# Shaping a nanobody against pyruvate carboxylase subunit B

A phenylalanine on a surface loop, the only aromatic residue in the site, marked the patch of pyruvate carboxylase subunit B addressed by this nanobody. Around it lay isoleucines and a scattering of charged side chains. All structures and binding effects described here were predicted by computation, and none was measured.

Target sequence: MTKENGNEIAVKSTMPGIIIKIMVKVGEKVNEGDVTAILESMKMENDVKSPISGKVTRIFVKEDDTVNLDDILMIIKS

Starting nanobody: EVQLVESGGGLVQAGGSLRLSCVASGIGANTNSMAWYRQPPGNERDWVATILGTNTYYADSVKGRFTVSRDNAKNTLYLQMNSLEPEDTATYYCWDLLNNIWGQGTLVTVSS

A model of the two together, with the target as the first chain:
């Protein structure tokens, strides 16, 4: 049932900032809580963590991109 | 709560065209961050296209044939499908990436 309703989740930015580093690449397996990107906000680095275990299927951002709250960064498929 | 309803599916001959619609409704509905996926009979759901703000992204298998777009006034996401092939036969779903809501799907059958 749940597999047929989709098993993708979007990793969203929780704050406005600048992408400092992308820690993962398309095709890479990650665990829940793994750092996927580092975001600079208000001169502080913030980890952006995977909300689930799965495989990175798409990345929409690159280093030095400016992002806003709820901007979609990447897709994880479990 | 957000609800998504796909429509526009049907039977079409190979080489033909079809436009799918996905209407978003409910409190918080918008079409800013949306995707189309499809599930061929007996197969897993596959990514087709994504629209994030003004940026669009396509699976290699549909590039140049499919175009995703939106009409913000109608909270409606579109998928224009041209040069259809039998391999495009699937149930097509829209996905609201922000709210993590899926539609019920609309069936597209492409006959040879």
């Amino acid at each position: 049932m749940t597999k047929e309703n989709g098993n993708e989740i979007a990793v969203k930015s929780t704050m406005p900032g600048i992408i400092i580093k992308i820690m993962v690449k398309v095709g890479e397996k990650v665990n829940e809580g793994d750092v996927t990107a580092i975001l600079e906000s208000m001169k502080m680095e913030n980890d952006v963590k995977s909300p689930i275990s799965g495989k990175v299927t798409r990345i929409f951002v690159k280093e030095d991109d400016t992002v806003n709250l709820d901007d979609i960064l990447m897709i994880i498929k479990s | 709560e957000v609800q998504l309803v796909e429509s526009g599916g049907g039977l079409v001959q190979a080489g033909g065209s079809l436009r799918l619609s996905c209407v978003a409704s409910g409190i918080g509905a918008n079409t800013n961050s949306m995707a189309w996926y499809r599930q061929p009979p007996g197969n897993e759901r596959d990514w087709v296209a994504t629209i994030l703000g003004t940026n669009t992204y396509y699976a290699d298998s549909v590039k140049g044939r499919f175009t995703v777009s939106r009409d913000n006034a109608k909270n409606t996401l579109y998928l224009q499908m041209n040069s259809l092939e039998p391999e495009d036969t699937a149930t097509y779903y829209c996905w609201d990436l922000l709210n993590n809501i899926w539609g019920q799907g609309t069936l597209v059958t492409v006959s040879s």

Residues were numbered sequentially along each chain, without an antibody numbering scheme. At the start, the nanobody's CDR2 loop met target Phe60, CDR1 touched target Ile72, and CDR3 lay across the strand bearing target Glu8 to Lys12. Framework residues added contacts, including a salt bridge from binder Glu44 to target Lys77.

Each trial made substitutions in the best design so far, called the template, and was compared with it. Only a variant that improved on the template replaced it.

## Trial 1: serine 33 to leucine, tryptophan 95 to valine

With Leu33 in CDR1 and Val95 in CDR3, predicted binding was far weaker. Ser33 had touched target Ile72, while Trp95 had covered target Glu8, Ile9 and Ile75. The variant had no reliable pose. Valine may have been too small to replace the broad indole ring, although leucine could also have crowded the interface.

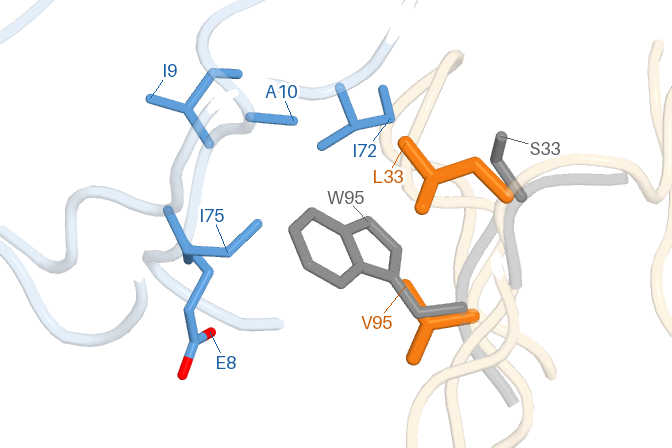
Val95 and Leu33, laid onto the template's pose near target Glu8, Ile9, Ile72 and Ile75, with old side chains gray, new ones orange and target residues blue. In every panel, a dashed line is a polar contact in that particular model; the text goes by what most predictions agree on, which may be fewer bonds.

## Trial 2: tyrosine 57 to phenylalanine, isoleucine 101 to threonine

Phe57 in CDR2 and Thr101 in CDR3 gave a better predicted binder, which became the template. Both rings at position 57 rested against target Phe60, and neither residue at 101 made a steady target contact. Removing the hydroxyl plausibly suited a nonpolar neighbor, but this trial could not apportion the gain.

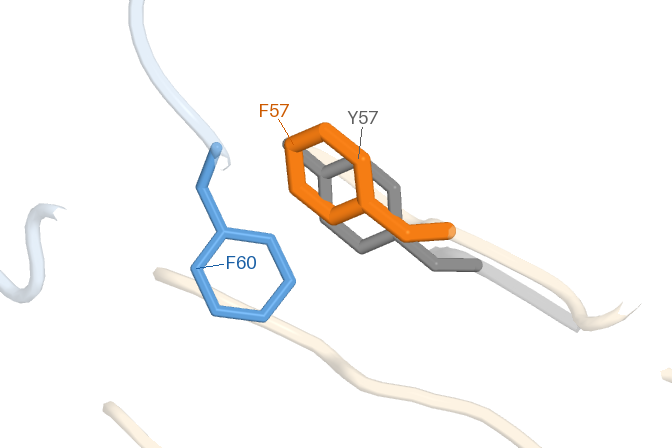
Tyrosine 57 to phenylalanine, beside target Phe60.

## Trial 3: leucine 52 to serine, asparagine 100 to alanine

The variant carrying Ser52 in CDR2 and Ala100 in CDR3 was far inferior by the score and could not be placed with confidence. Leu52 had bridged target Phe60 and Ile72, whereas Asn100 had only grazed target Glu8 and Ile9. Losing the hydrophobic bridge seemed the likelier cause.

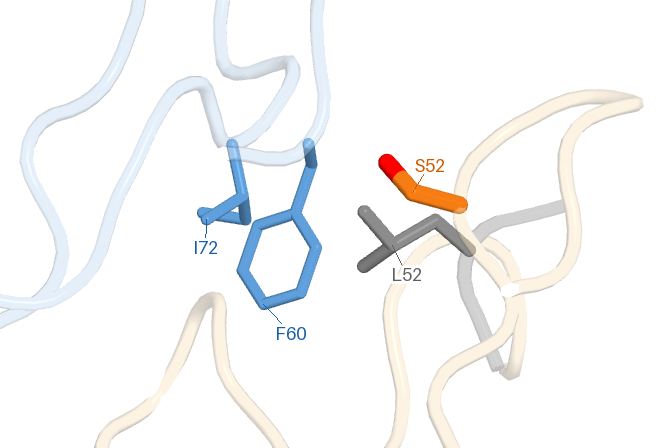
Leucine 52 to serine, near target Phe60 and Ile72.

## Trial 4: serine 33 to lysine, leucine 98 to valine

Lys33 with Val98 made a much poorer predicted binder, without a dependable pose. In CDR3, Leu98 had packed against target Lys12 and Asp70 and made a backbone hydrogen bond to Lys12. Valine, branched close to the backbone, might have disturbed that geometry, while lysine brought a charge to the position facing target Ile72.

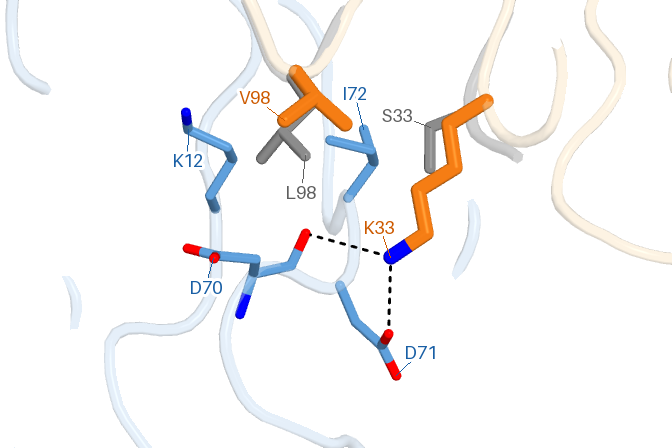
Leucine 98 to valine and serine 33 to lysine, near target Lys12, Asp70, Asp71 and Ile72.

## Trial 5: glycine 53 to arginine, phenylalanine 57 to tyrosine

Predicted binding was weaker with Arg53 and Tyr57, both in CDR2. Arginine formed a salt bridge with target Asp71, where glycine had made no steady contact, and tyrosine kept the packing on target Phe60. The added contact had not produced a net gain.

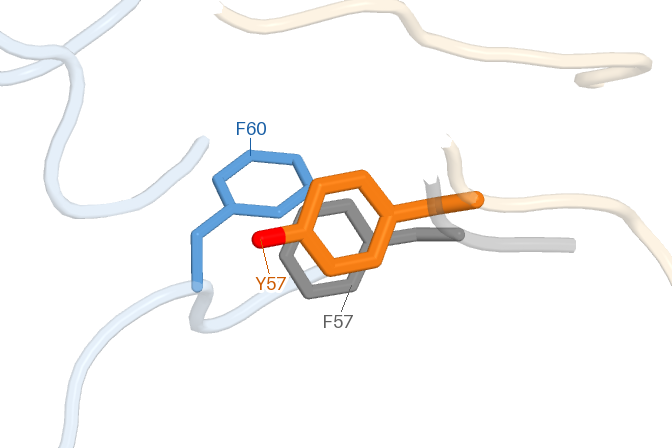
Phenylalanine 57 to tyrosine, beside target Phe60.

## Trial 6: serine 33 to glycine, leucine 97 to glutamine

Combining Gly33 with Gln97 left predicted binding far weaker and the pose uncertain. Leu97 of CDR3 had sat against target Ala10, Ile72 and Ile75, a nonpolar patch offering little to a polar amide. Glycine also removed the serine side chain beside Ile72, so either substitution could have been responsible.

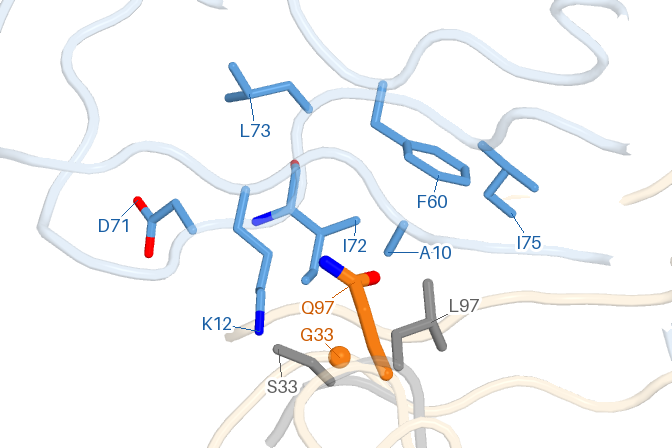
Gln97 and Gly33, laid onto the template's pose near target Ala10, Ile72 and Ile75.

## Trial 7: glycine 53 to arginine

Arg53 alone left predicted binding essentially unchanged, and the template stood. The salt bridge to target Asp71 formed again, its benefit perhaps offset by the cost of stripping water from two charges. Comparison with trial 5 attributed that loss to Tyr57, supporting phenylalanine as the better partner for target Phe60.

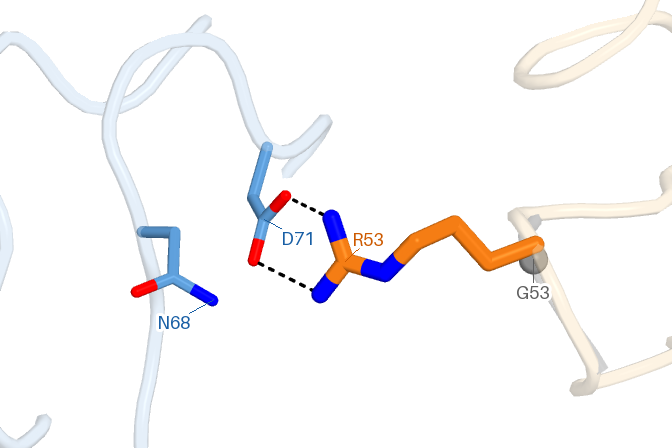
Glycine 53 to arginine, near target Asn68 and Asp71.

## Trial 8: serine 33 to threonine, tryptophan 95 to leucine

Thr33 together with Leu95 was far inferior by the score, and no trustworthy pose emerged. Threonine added only a methyl group next to target Ile72. Suspicion therefore fell more on leucine, which was hydrophobic but probably could not span target Glu8, Ile9 and Ile75 as tryptophan had.

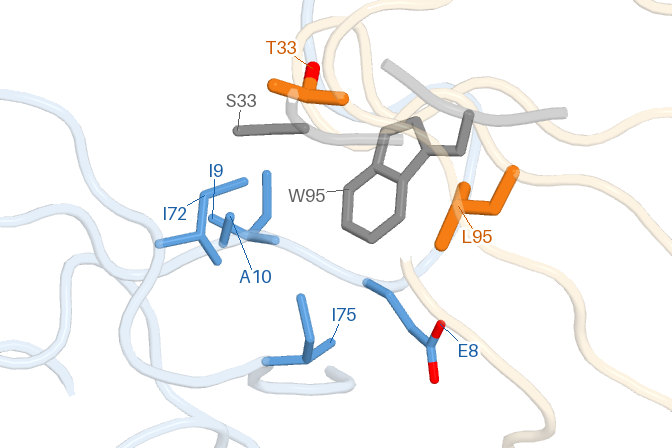
Tryptophan 95 to leucine and serine 33 to threonine, near target Glu8, Ile9, Ile72 and Ile75.

## Trial 9: threonine 50 to tyrosine

Tyr50 in CDR2 made predicted binding stronger and was carried forward. Threonine had reached only target Phe60, but the larger ring also lay against target Arg58 and Ile75. This wider coverage apparently outweighed two lost contacts, those of binder Leu97 with target Ile75 and binder Trp102 with target Glu8.

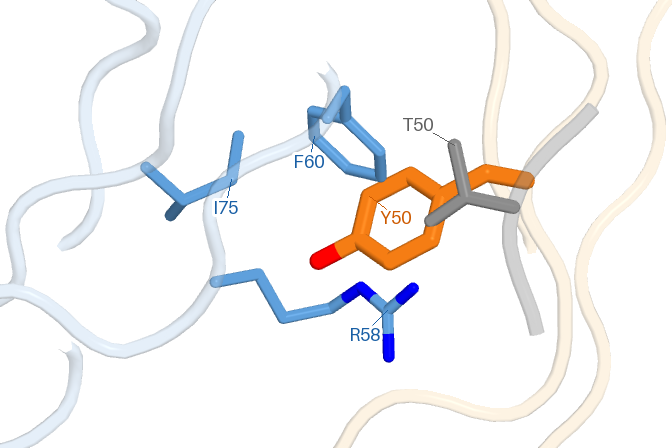
Threonine 50 to tyrosine, among target Arg58, Phe60 and Ile75.

## Trial 10: tyrosine 50 to histidine

His50 produced a much poorer predicted binder with no convincing pose. A ring alone was evidently insufficient for target Arg58, Phe60 and Ile75. Imidazole's polar nitrogens may have been costly to bury there, in a space that the smaller threonine had left partly unfilled.

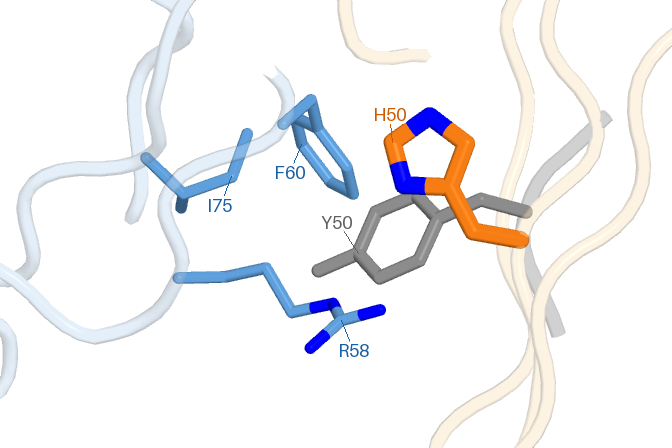
Tyrosine 50 to histidine, near target Arg58, Phe60 and Ile75.

## Trial 11: threonine 31 to leucine, glycine 53 to arginine

With Leu31 in CDR1 and Arg53, the design was superior by the score and became the template. Arginine now packed against target Asp71, formed the salt bridge and hydrogen-bonded to the backbone of target Leu69. Position 31 made no steady contact before or after. Because Arg53 alone had been neutral before Tyr50 arrived, the gain might have reflected its new setting, an indirect effect of Leu31, or both.

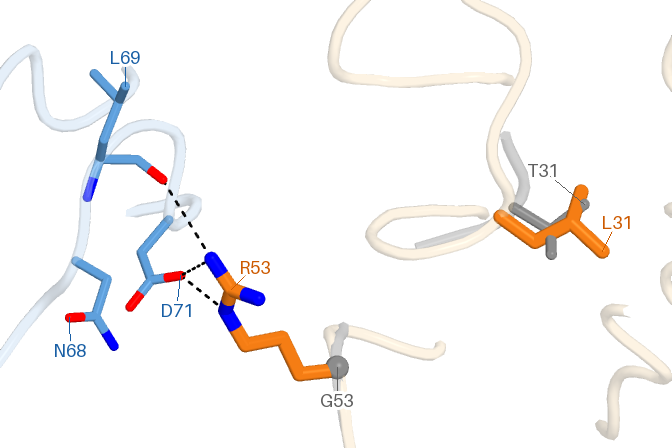
Glycine 53 to arginine and threonine 31 to leucine, with target Asn68, Leu69 and Asp71.

## Trial 12: tryptophan 95 to leucine, leucine 98 to lysine

Predicted binding became far weaker with Leu95 and Lys98. Lysine kept the backbone hydrogen bond to target Lys12 and gained a salt bridge to target Asp70, but no longer packed on Lys12. Leu95 held none of tryptophan's contacts, although binder Asn100 now packed against target Ile9. Binder Arg45 also lost a salt bridge to target Glu8, and Arg53 its bond to target Leu69. The new charge pair apparently could not repay these losses.

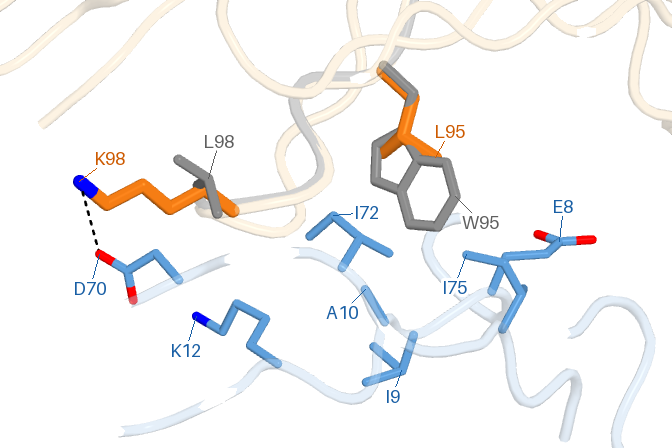
Leucine 98 to lysine and tryptophan 95 to leucine, near target Glu8, Ile9, Lys12, Asp70 and Ile75.

## Trial 13: leucine 52 to phenylalanine, asparagine 100 to arginine

Phe52 and Arg100 yielded a far poorer predicted binder whose placement was unreliable. Phenylalanine remained hydrophobic but may have been too bulky for leucine's place against target Phe60 and Ile72. An effect of arginine, at a position that had brushed target Glu8 and Ile9, could not be excluded.

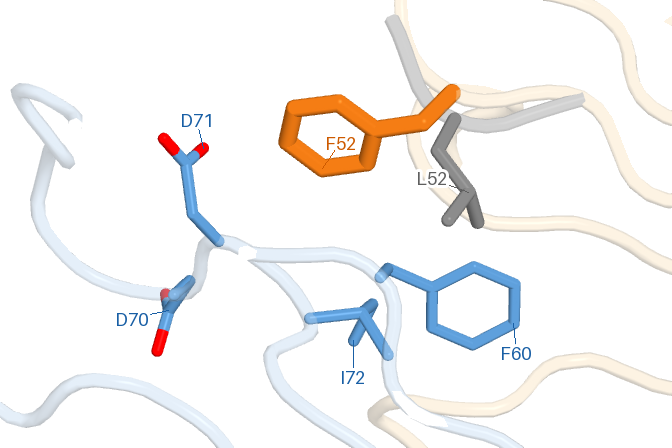
Phe52, laid onto the template's pose near target Phe60 and Ile72.

## Trial 14: tryptophan 95 to arginine, leucine 98 to arginine

Arginines at 95 and 98 left the design far inferior by the score. Arg95 bonded to both the backbone and the carboxylate of target Glu8, and binder Tyr37 gained a hydrogen bond to that residue. Arg98 paired with target Asp70 and kept the backbone bond to target Lys12. However, packing on target Ile9, Ile75 and Lys12 was lost at these positions, along with the same Arg45 and Arg53 interactions as in trial 12. Charge complementarity again seemed a poor exchange for nonpolar packing.

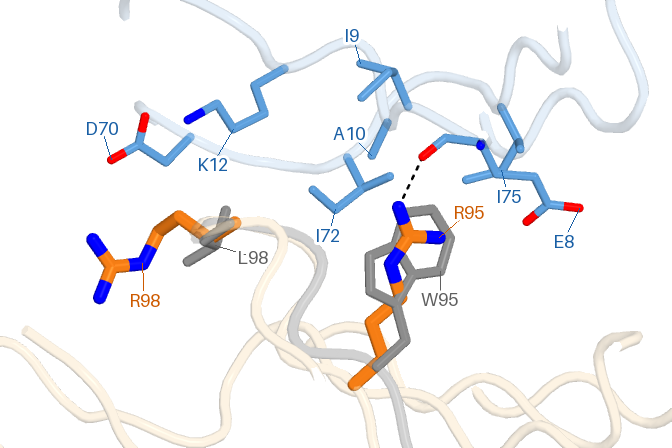
Tryptophan 95 and leucine 98 to arginine, near target Glu8, Ile9, Lys12, Asp70 and Ile75.

## Trial 15: tyrosine 50 to threonine

Returning to Thr50 made predicted binding weaker. The side chain touched only target Phe60, and although the Leu97 and Trp102 contacts lost in trial 9 reappeared, binder Arg53 lost its bond to target Leu69. Tyrosine thus appeared to help both directly and by positioning another part of CDR2.

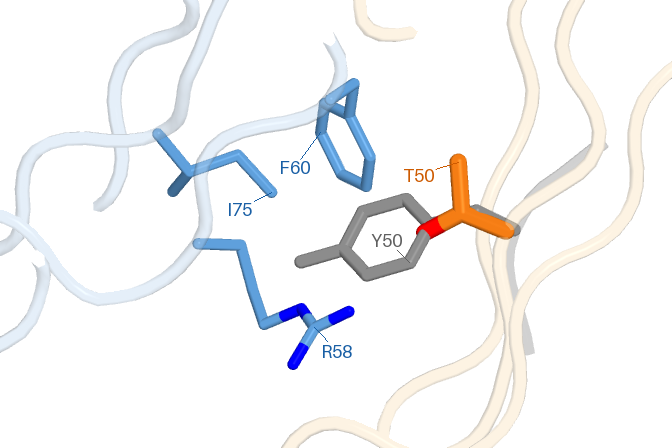
Tyrosine 50 to threonine, near target Arg58, Phe60 and Ile75.

## Trial 16: arginine 53 to glutamine, leucine 97 to tyrosine

The design with Gln53 and Tyr97 was a much poorer predicted binder and lacked a credible pose. Glutamine could not keep arginine's salt bridge to target Asp71, and tyrosine may have overfilled leucine's space against target Ala10 and Ile72. This trial did not separate the two effects.

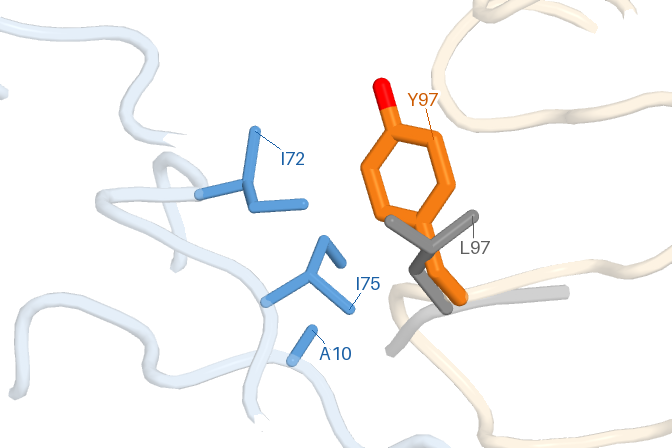
Leucine 97 to tyrosine, near target Ala10, Ile72 and Ile75.

## Trial 17: tyrosine 50 to lysine, phenylalanine 57 to glutamate

With Lys50 and Glu57, predicted binding was far weaker and the pose unresolved. Both rings that had met target Phe60 gave way to charged side chains, probably ill suited to its nonpolar face. Lysine might also have been repelled by target Arg58.

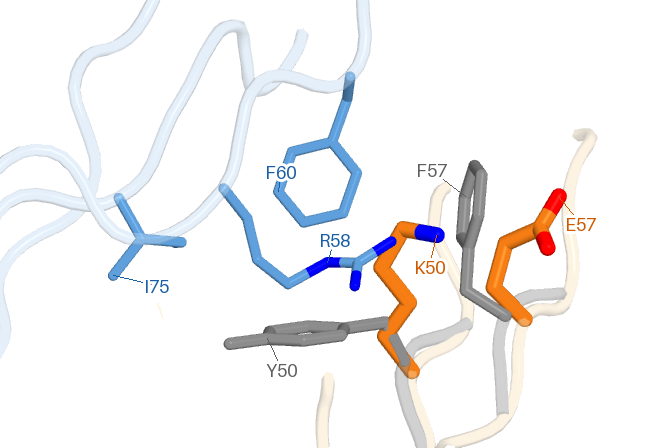
Lys50 and Glu57, laid onto the template's pose near target Arg58, Phe60 and Ile75.

## Trial 18: arginine 53 to phenylalanine

Phe53 was about equal by the score, so arginine was retained. The ring only skimmed target Asp71 and made neither the salt bridge nor the hydrogen bond to target Leu69. Those interactions were evidently dispensable, which pointed toward Tyr97 as the main liability in trial 16.

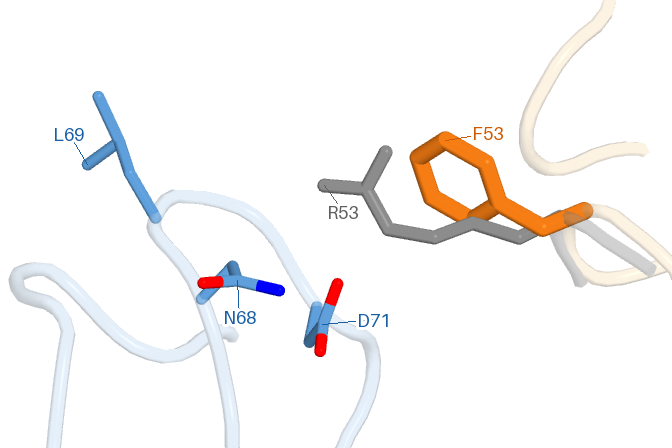
Arginine 53 to phenylalanine, near target Asn68, Leu69 and Asp71.

## Trial 19: leucine 52 to lysine

Lys52 alone gave a far poorer predicted binder that could not be positioned reliably. It put a charge where leucine had joined target Phe60 and Ile72. Together with the paired serine and phenylalanine trials, this suggested a need for a medium-sized hydrophobic side chain.

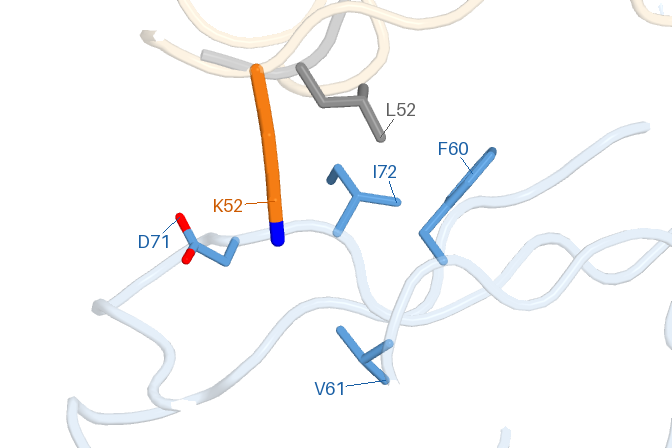
Leucine 52 to lysine, near target Phe60, Asp71 and Ile72.

## The resulting design

The best design was the template from trial 11, a far better predicted binder than the start, with a confidently modelled interface. It carried threonine 31 to leucine, threonine 50 to tyrosine, glycine 53 to arginine, tyrosine 57 to phenylalanine and isoleucine 101 to threonine.

Final nanobody: EVQLVESGGGLVQAGGSLRLSCVASGIGANLNSMAWYRQPPGNERDWVAYILRTNTFYADSVKGRFTVSRDNAKNTLYLQMNSLEPEDTATYYCWDLLNNTWGQGTLVTVSS

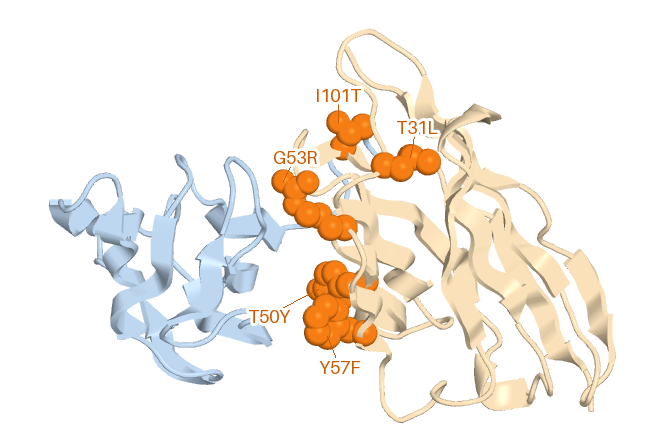
The whole final complex, with the target pale blue, the binder pale orange and side chains that differ from the start as orange spheres.

## What the predictions favored

The predictions favored close nonpolar packing over target Phe60, Ile72 and Ile75. In CDR2, this meant a large aromatic tyrosine at 50 reaching target Arg58 and Ile75, a compact hydrophobic leucine at 52, and phenylalanine rather than tyrosine at 57. In CDR3, it meant keeping the broad Trp95 over target Glu8, Ile9 and Ile75, Leu97 against target Ala10 and Ile72, and Leu98 beside target Lys12. These CDR3 residues and the small Ser33 were changed only in pairs, so their individual importance was less certain.

Position 53 accepted either arginine or phenylalanine, and the framework contacts were never varied directly. The predictions argued against histidine at 50, lysine at 52, shrinking Trp95, and trading hydrophobic packing for salt bridges to target Glu8 or Asp70.